Editing a nanobody against a sulfur carrier protein

The target was the molybdopterin synthase sulfur carrier subunit of Leeuwenhoekiella aequorea: MTITLKYFGQLAEVFETSEETRDLENINVTDLIKEISSGYDLDHIPYQIAVNQRIIDCNEQVNLNDGDTLALLPPFAGG

The starting binder was a nanobody (VHH): QVQLVESGGGLVQAGGSLRLSCAASGYTDGIELMGWFRQAPGKEREGVAAMIIADEEPLYADSVKGRFTISRDKGKNTVYLQMDSLKPEDTATYYCAADQGLGPSKYWDHWGQGTQVTVSS

Backbone model:
């Protein structure tokens, strides 16, 4: 399945792009974040995740489907 | 320097409507997000609505989805918050904010002075 990733703020600088696509199989948001953060130190960069324009909770398990968009946003809820 | 100026706050009865405006001026190149936060006394500041400027995509907190609408005037770097079906729990100081992509400790790096919204029962 094909997932679109969008990066904002400091994450766009870290990944040196604002958007990319990845071909993946049977993945949830948590596992995708672990995969894309491999080789980068994101522990010091706060962000929130939106799936298809919906901001999701950090503890929410969300399975991704073909054509989904995942946005890594600056913290919106203040902190 | 970016300057954000809010307007449109006031006192309104429950069920009423208000429209907030936020005009951005100065060195606005590179703004990626513009949006609205609010803070009630004794509570933490929370995000209400934001717009991804490049895509003009709205984002909403669950508490206001379906009642509030964010929109943008493309020619003026102005965003609006239409607030309908207002409730007493919407009472807060509303702040406009912009994110120009500075580091993590400086996300939402520009803020207005705030405008008071009071919803009476």
């Amino acid at each position: 399945m094909t997932i679109t990733l969008k990066y904002f703020g400091q994450l766009a600088e870290v990944f040196e792009t604002s958007e990319e696509t990845r071909d993946l199989e049977n993945i949830n948001v948590t596992d995708l974040i672990k995969e894309i953060s491999s080789g980068y130190d994101l522990d010091h960069i706060p962000y929130q995740i939106a799936v298809n324009q919906r901001i999701i909770d950090c503890n929410e398990q969300v399975n991704l489907n073909d054509g989904d968009t995942l946005a890594l946003l600056p913290p919106f809820a203040g902190g | 320097q970016v300057q954000l100026v809010e307007s449109g706050g006031g006192l309104v009865q429950a069920g009423g409507s208000l429209r907030l405006s936020c005009a951005a001026s100065g060195y606005t190149d590179g703004i990626e997000l513009m949006g609205w936060f609010r803070q009630a006394p004794g509570k933490e500041r929370e995000g209400v609505a934001a717009m991804i400027i490049a895509d003009e995509e709205p984002l909403y907190a669950d508490s206001v989805k379906g009642r509030f609408t964010i929109s943008r005037d493309k020619g003026k770097n102005t965003v609006y918050l239409q607030m309908d079906s207002l409730k007493p729990e919407d009472t807060a100081t509303y702040y406009c904010a912009a994110d120009q992509g500075l580091g993590p400790s400086k996300y939402w790096d520009h803020w207005g002075q705030g405008t008071q919204v009071t919803v009476s029962s």

The site on the target included strand residues Lys6, Glu19, Ala50 and Leu73, helical Gln10 and Glu13, and loops around Phe8, Pro46, Gln53 and Pro74 to Gly78. Numbering runs sequentially along each chain, without an antibody scheme. All structures and binding changes were computed, not measured. The starting design, which the model could not place reliably, was the first lead.

1. D55Q in CDR2 and G103N in CDR3 replaced residues with no established contacts. The variant's predicted affinity was maintained. It still lacked a dependable pose, and neither edit was kept.

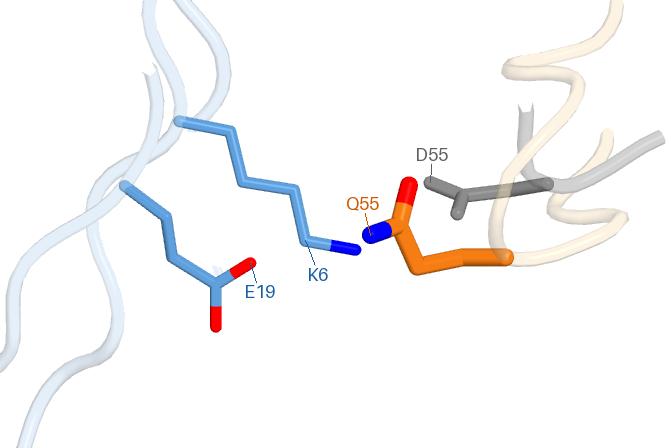
D55Q is shown with target Lys6 and Glu19, with the old side chain gray, the new one orange and target residues blue. Only one of the repeated predictions is pictured each time, with dashes for its possible hydrogen bonds; the discussion ignores those that don't recur across predictions.

2. D55Y and L59F put aromatic rings into CDR2, again where no contacts could be assigned. With these in place, the binder was expected to bind about the same. Its placement remained uncertain, and the lead stood.

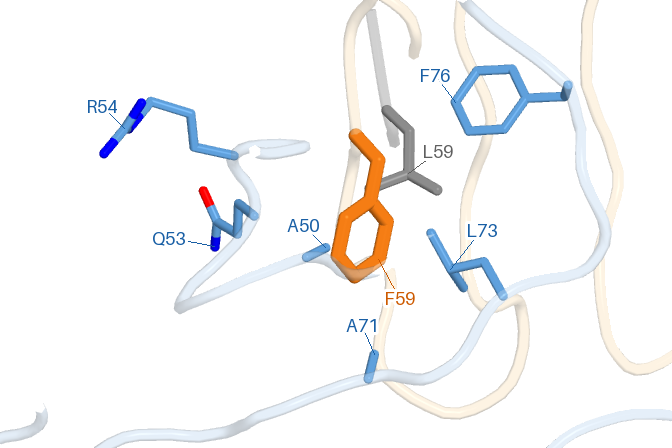
L59F is shown with target residues including Ala50, Gln53 and Leu73.

3. K106P replaced a CDR3 lysine with no known partner. Judged against the current lead, it conferred greatly improved predicted binding. A defined pose emerged, with Pro106 against target Gln10 and Pro46. Proline restricts the backbone and offers a compact nonpolar surface, so it may have both shaped the loop and fitted the site. This became the lead.

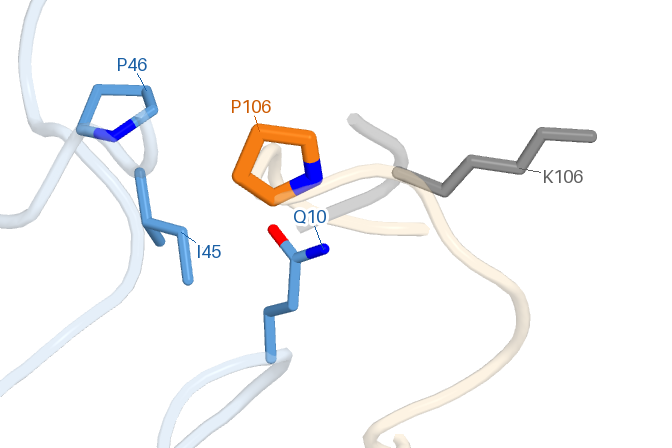
K106P is shown with target Gln10, Ile45 and Pro46, with the old binder laid onto the new pose.

4. E32Y in CDR1 and I52M in CDR2 changed two residues that rested on target Phe8. Predicted affinity decreased sharply. No reliable pose remained, and both edits were dropped. A bulkier ring or a more flexible chain may have spoiled the fit around Phe8, but the two effects could not be separated.

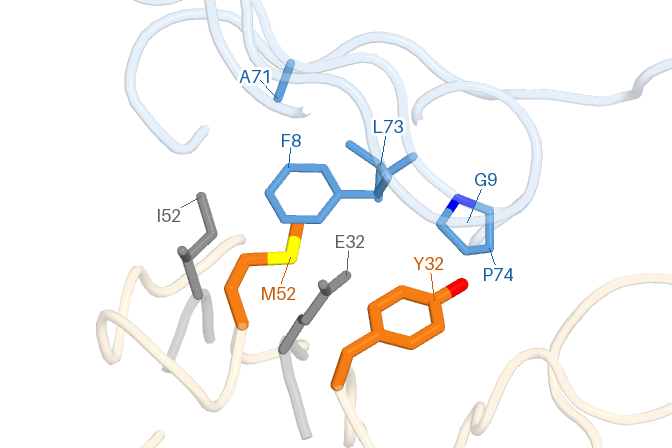
E32Y and I52M are shown with target Phe8, Gly9, Leu73 and Pro74.

5. P104R replaced a CDR3 proline whose backbone hydrogen-bonded to target Gln10. With arginine there, modelled binding stayed about the same. Arg104 only grazed Gln10, suggesting that the hydrogen bond was dispensable. The lead was unchanged.

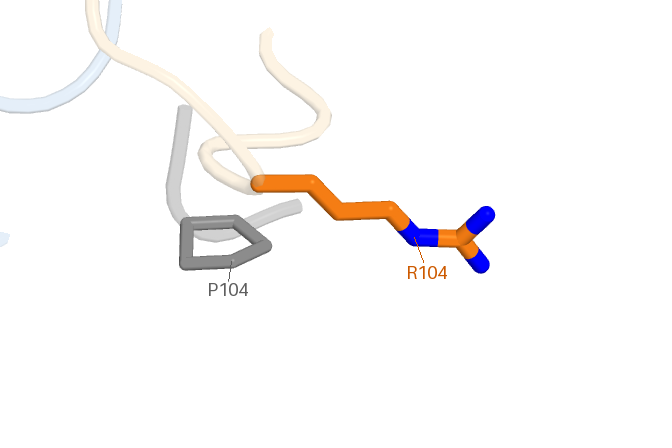
P104R is shown with no target residue near enough to draw.

6. L33M altered a CDR1 leucine lying against target Phe8, Leu73 and Pro74, while P106I replaced the proline touching Gln10 and Pro46. Against the current lead, the pair greatly diminished predicted binding. The pose became uncertain, and the pair was discarded. Both replacements were nonpolar, so side-chain shape or loop rigidity probably mattered beyond hydrophobicity.

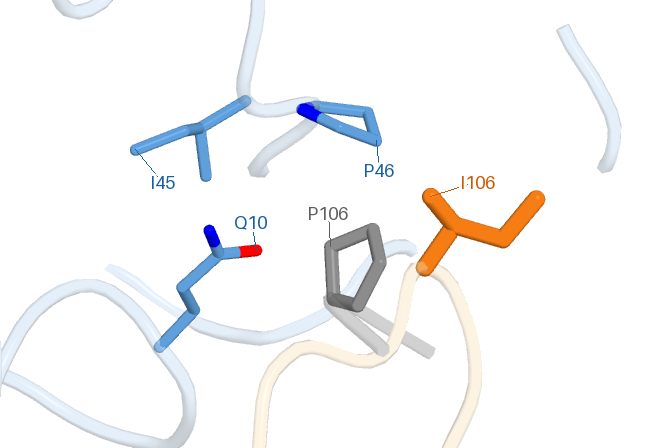
P106I is shown with target Gln10, Ile45 and Pro46.

7. E56D shortened a CDR2 residue with no lasting contact, and E57T removed a salt bridge to target Lys6. Predicted affinity increased. Asp56 remained unengaged and Thr57 merely brushed target Gln53, so the contacts did not explain the gain. Both edits entered the lead.

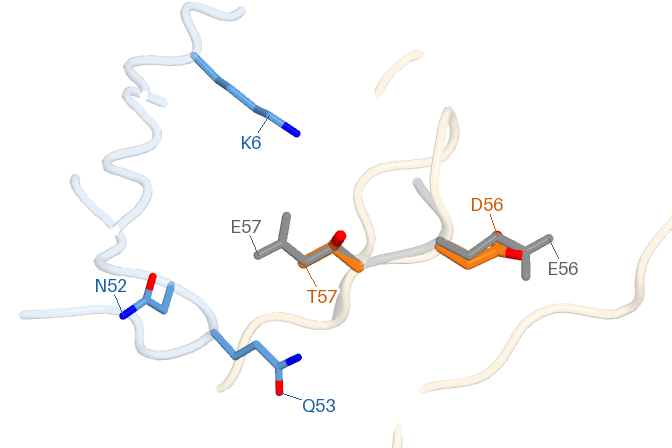
E57T and E56D are shown with target Lys6, Asn52 and Gln53.

8. A54R lengthened a CDR2 residue that had no steady partner. With it in place, the binder was predicted to bind better. Binder Arg54 formed a salt bridge with target Glu19, although it also approached the positive Lys6. Its reach to the target apparently outweighed that repulsion, and the edit was carried forward.

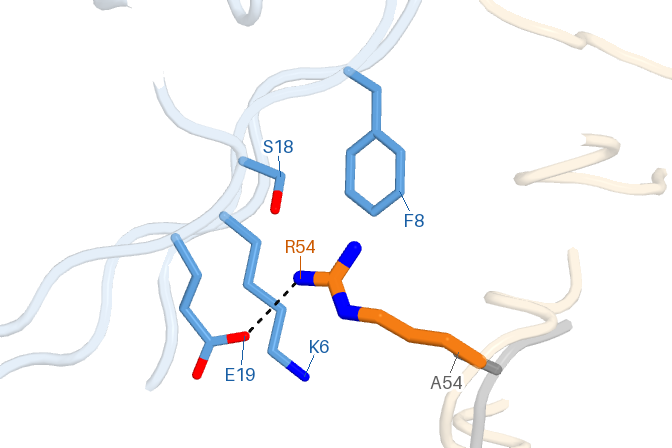
A54R is shown with target Lys6, Phe8, Ser18 and Glu19.

9. I52S put a small polar residue where isoleucine met target Phe8. Relative to the current lead, it greatly weakened predicted binding. Ser52 still touched Phe8, but binder Glu32 lost that ring, Leu33 lost target Leu73, and Arg54 lost its bridge to Glu19. Binder Asp55 neared the like-charged Glu19, and new hydrogen bonds to target Lys6 and the Tyr7 backbone did not compensate. Isoleucine's bulk probably supported the surrounding packing, and it stayed.

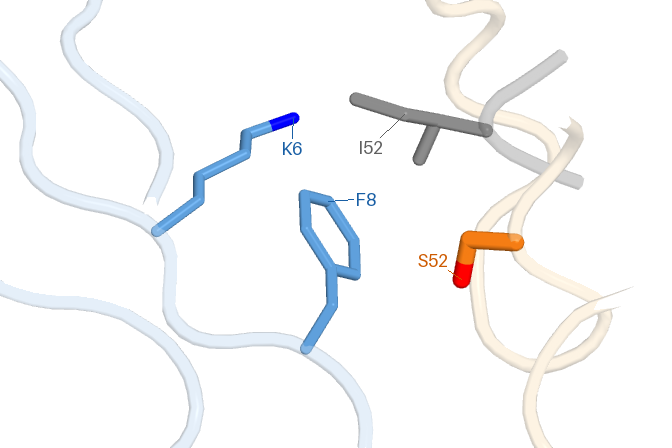
I52S is shown with target Lys6 and Phe8.

10. L33V shortened the leucine on target Phe8, Leu73 and Pro74, and I52Y enlarged the isoleucine on Phe8. Computed affinity fell steeply. The binder could no longer be placed with confidence, and neither edit was kept. A gap at 33 or crowding at 52 could have been responsible.

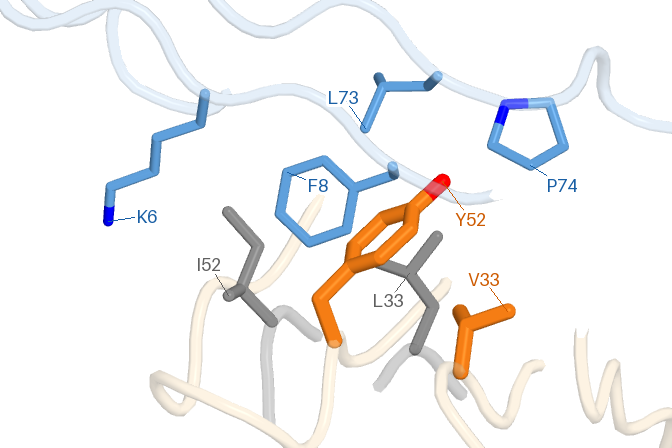
I52Y and L33V are shown with target Lys6, Phe8, Leu73 and Pro74.

11. L59K changed a leucine contacting target Ala50, Gln53, Ile55 and Leu73, while Y107R changed a tyrosine contacting Pro46, Pro75, Gly78 and Gly79. With both in place, the binder was expected to bind far worse. No trustworthy pose survived, plausibly because charges are costly to bury against largely nonpolar surfaces. The lead stood.

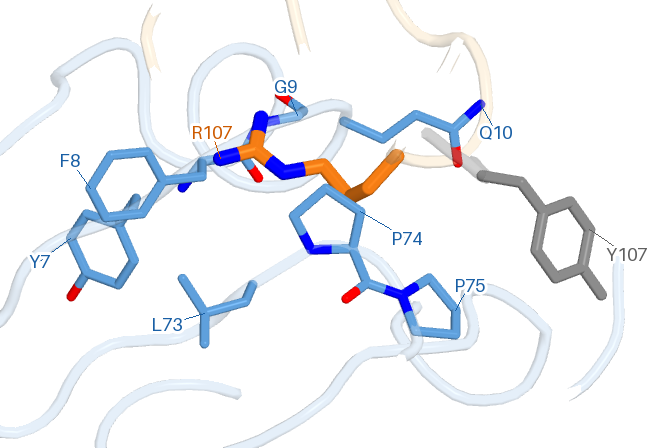
Y107R is shown with target residues including Phe8, Pro74 and Pro75, with the variant laid onto the earlier pose.

12. D29F changed a CDR1 residue without steady contacts, D99F a CDR3 aspartate touching target Pro74, and P104R the proline whose backbone bonded to Gln10. Judged against the current lead, the trio improved predicted binding. Phe29 stayed unengaged, Phe99 packed against target Phe8, Gly9 and Pro74, and Arg104 paired with Glu13. Binder Glu32 gained a hydrogen bond to the Gly9 backbone, while Asp55 neared Glu19. The Arg54–Glu19 bridge, Pro106's contact with Gln10 and a backbone bond from binder Gly47 to target Phe76 disappeared. An aromatic ring plausibly suited the nonpolar patch better than aspartate, though its share was not isolated. All three edits were kept.

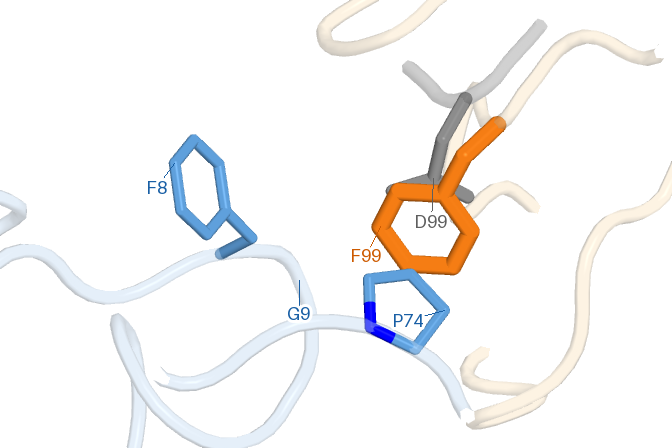
D99F is shown with target Phe8, Gly9 and Pro74.

13. R104K exchanged the arginine paired with target Glu13 for another positive residue. Predicted affinity was maintained. Lys104 made a backbone hydrogen bond to Gln10 instead, suggesting that the salt bridge was replaceable. The lead retained arginine.

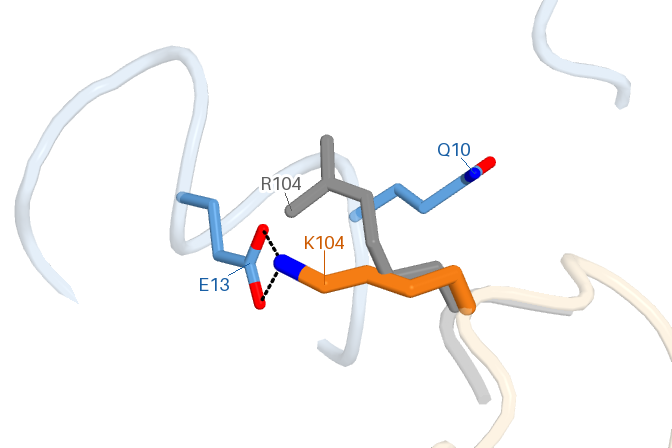
R104K is shown with target Gln10 and Glu13.

14. P58Q replaced a CDR2 proline resting on target Gln53. With glutamine there, the binder was modelled to bind much as before. The Gln58 backbone hydrogen-bonded to Gln53, and binder Thr57 bonded to target Lys6, perhaps just offsetting the lost packing. The edit was not adopted.

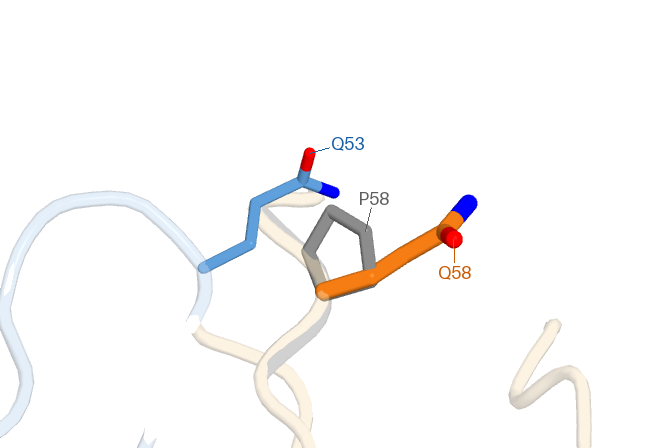
P58Q is shown with target Gln53.

15. R54F replaced the binder arginine that now lay on target Phe8 and bonded to the Ser18 backbone. D55L removed an aspartate paired with Lys6 but close to Glu19, and P106A trimmed the proline on Pro46. Against the current lead, these conferred greatly diminished predicted binding. Phe54 found no steady partner, Leu55 merely packed on Lys6, and Glu32 lost its bond to Gly9, though Ala106 still touched Pro46. Lost polar contacts or a looser CDR3 could explain the drop. None was kept.

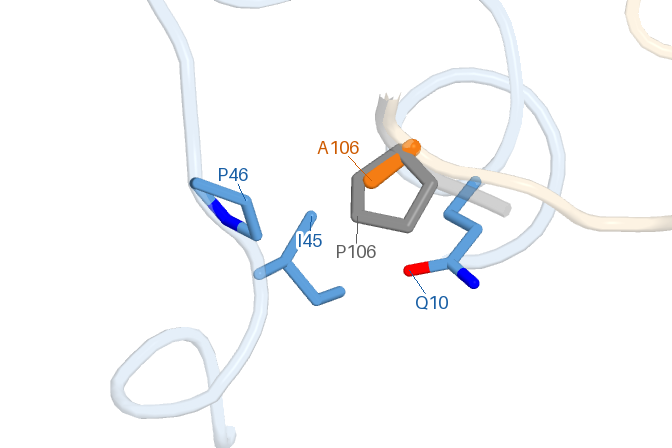
P106A is shown with target Gln10, Ile45 and Pro46.

16. F29D reverted an unengaged residue, R54G removed the side chain touching target Phe8 and Ser18, and F99D reverted the ring on Phe8, Gly9 and Pro74. Predicted affinity decreased greatly. Asp29 and Gly54 had no steady contacts, and Asp99 touched only Pro74. The Glu32–Gly9 and Arg104–Glu13 links vanished, and contacts gained with target Gln10 and Phe76 did not make up the loss. Thinner coverage of Phe8 was a likely cause, and the edits were rejected.

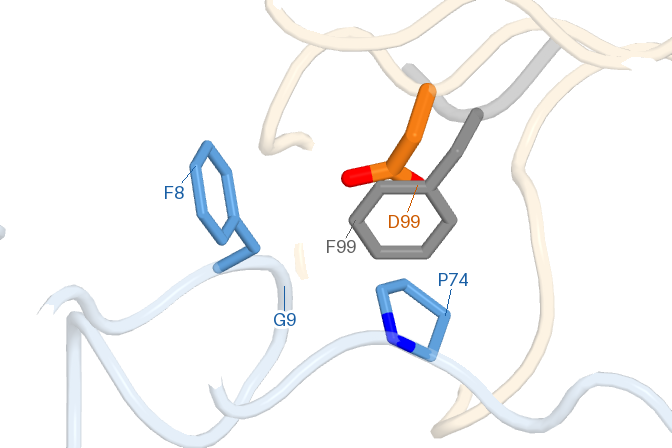
F99D is shown with target Phe8, Gly9 and Pro74.

The best design was candidate 12, carrying D29F, A54R, E56D, E57T, D99F, P104R and K106P. It had a confidently modelled interface and far better predicted binding than the start.

Its sequence was: QVQLVESGGGLVQAGGSLRLSCAASGYTFGIELMGWFRQAPGKEREGVAAMIIRDDTPLYADSVKGRFTISRDKGKNTVYLQMDSLKPEDTATYYCAAFQGLGRSPYWDHWGQGTQVTVSS

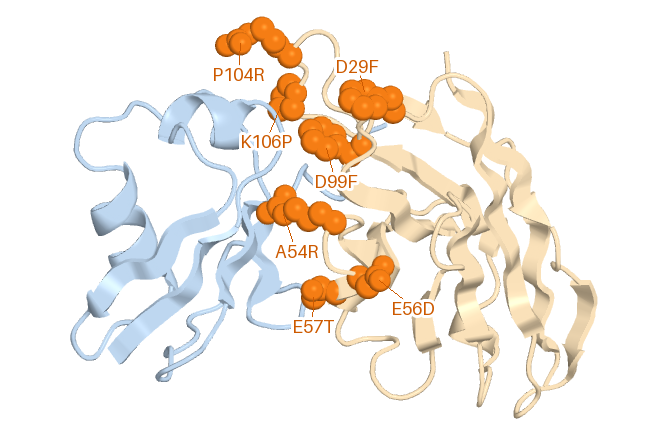
The final complex is shown with the target pale blue, the binder pale orange and the changed side chains as orange spheres.

The predictions favored close coverage of target Phe8, Leu73 and Pro74, provided by binder Glu32, Leu33, Ile52 and Phe99. They favored a nonpolar branched side chain at 52, a rigid proline at 106 beside target Pro46, and a long, hydrogen-bonding arginine at 54, each supported by a single edit.

Other roles were less directly tested. Binder Leu59 covered the target's Ala50, Ile55 and Leu73, while Tyr107, Trp108 and Phe37 met its Pro74 to Phe76 stretch. Binder Tyr60 made backbone bonds with target Gln53 and Ile55, and binder Asp55 and Asp62 paired with target Lys6 and Arg54, respectively. Positions 58 and 104 tolerated the substitutions tried.

The predictions argued against a small polar residue at 52 and, from combined edits only, against reshaping 32 or 33, placing positive charges at 59 and 107, or giving up Arg54, Phe99 or Pro106. Overall, they favored preserving nonpolar fit over preserving any one salt bridge.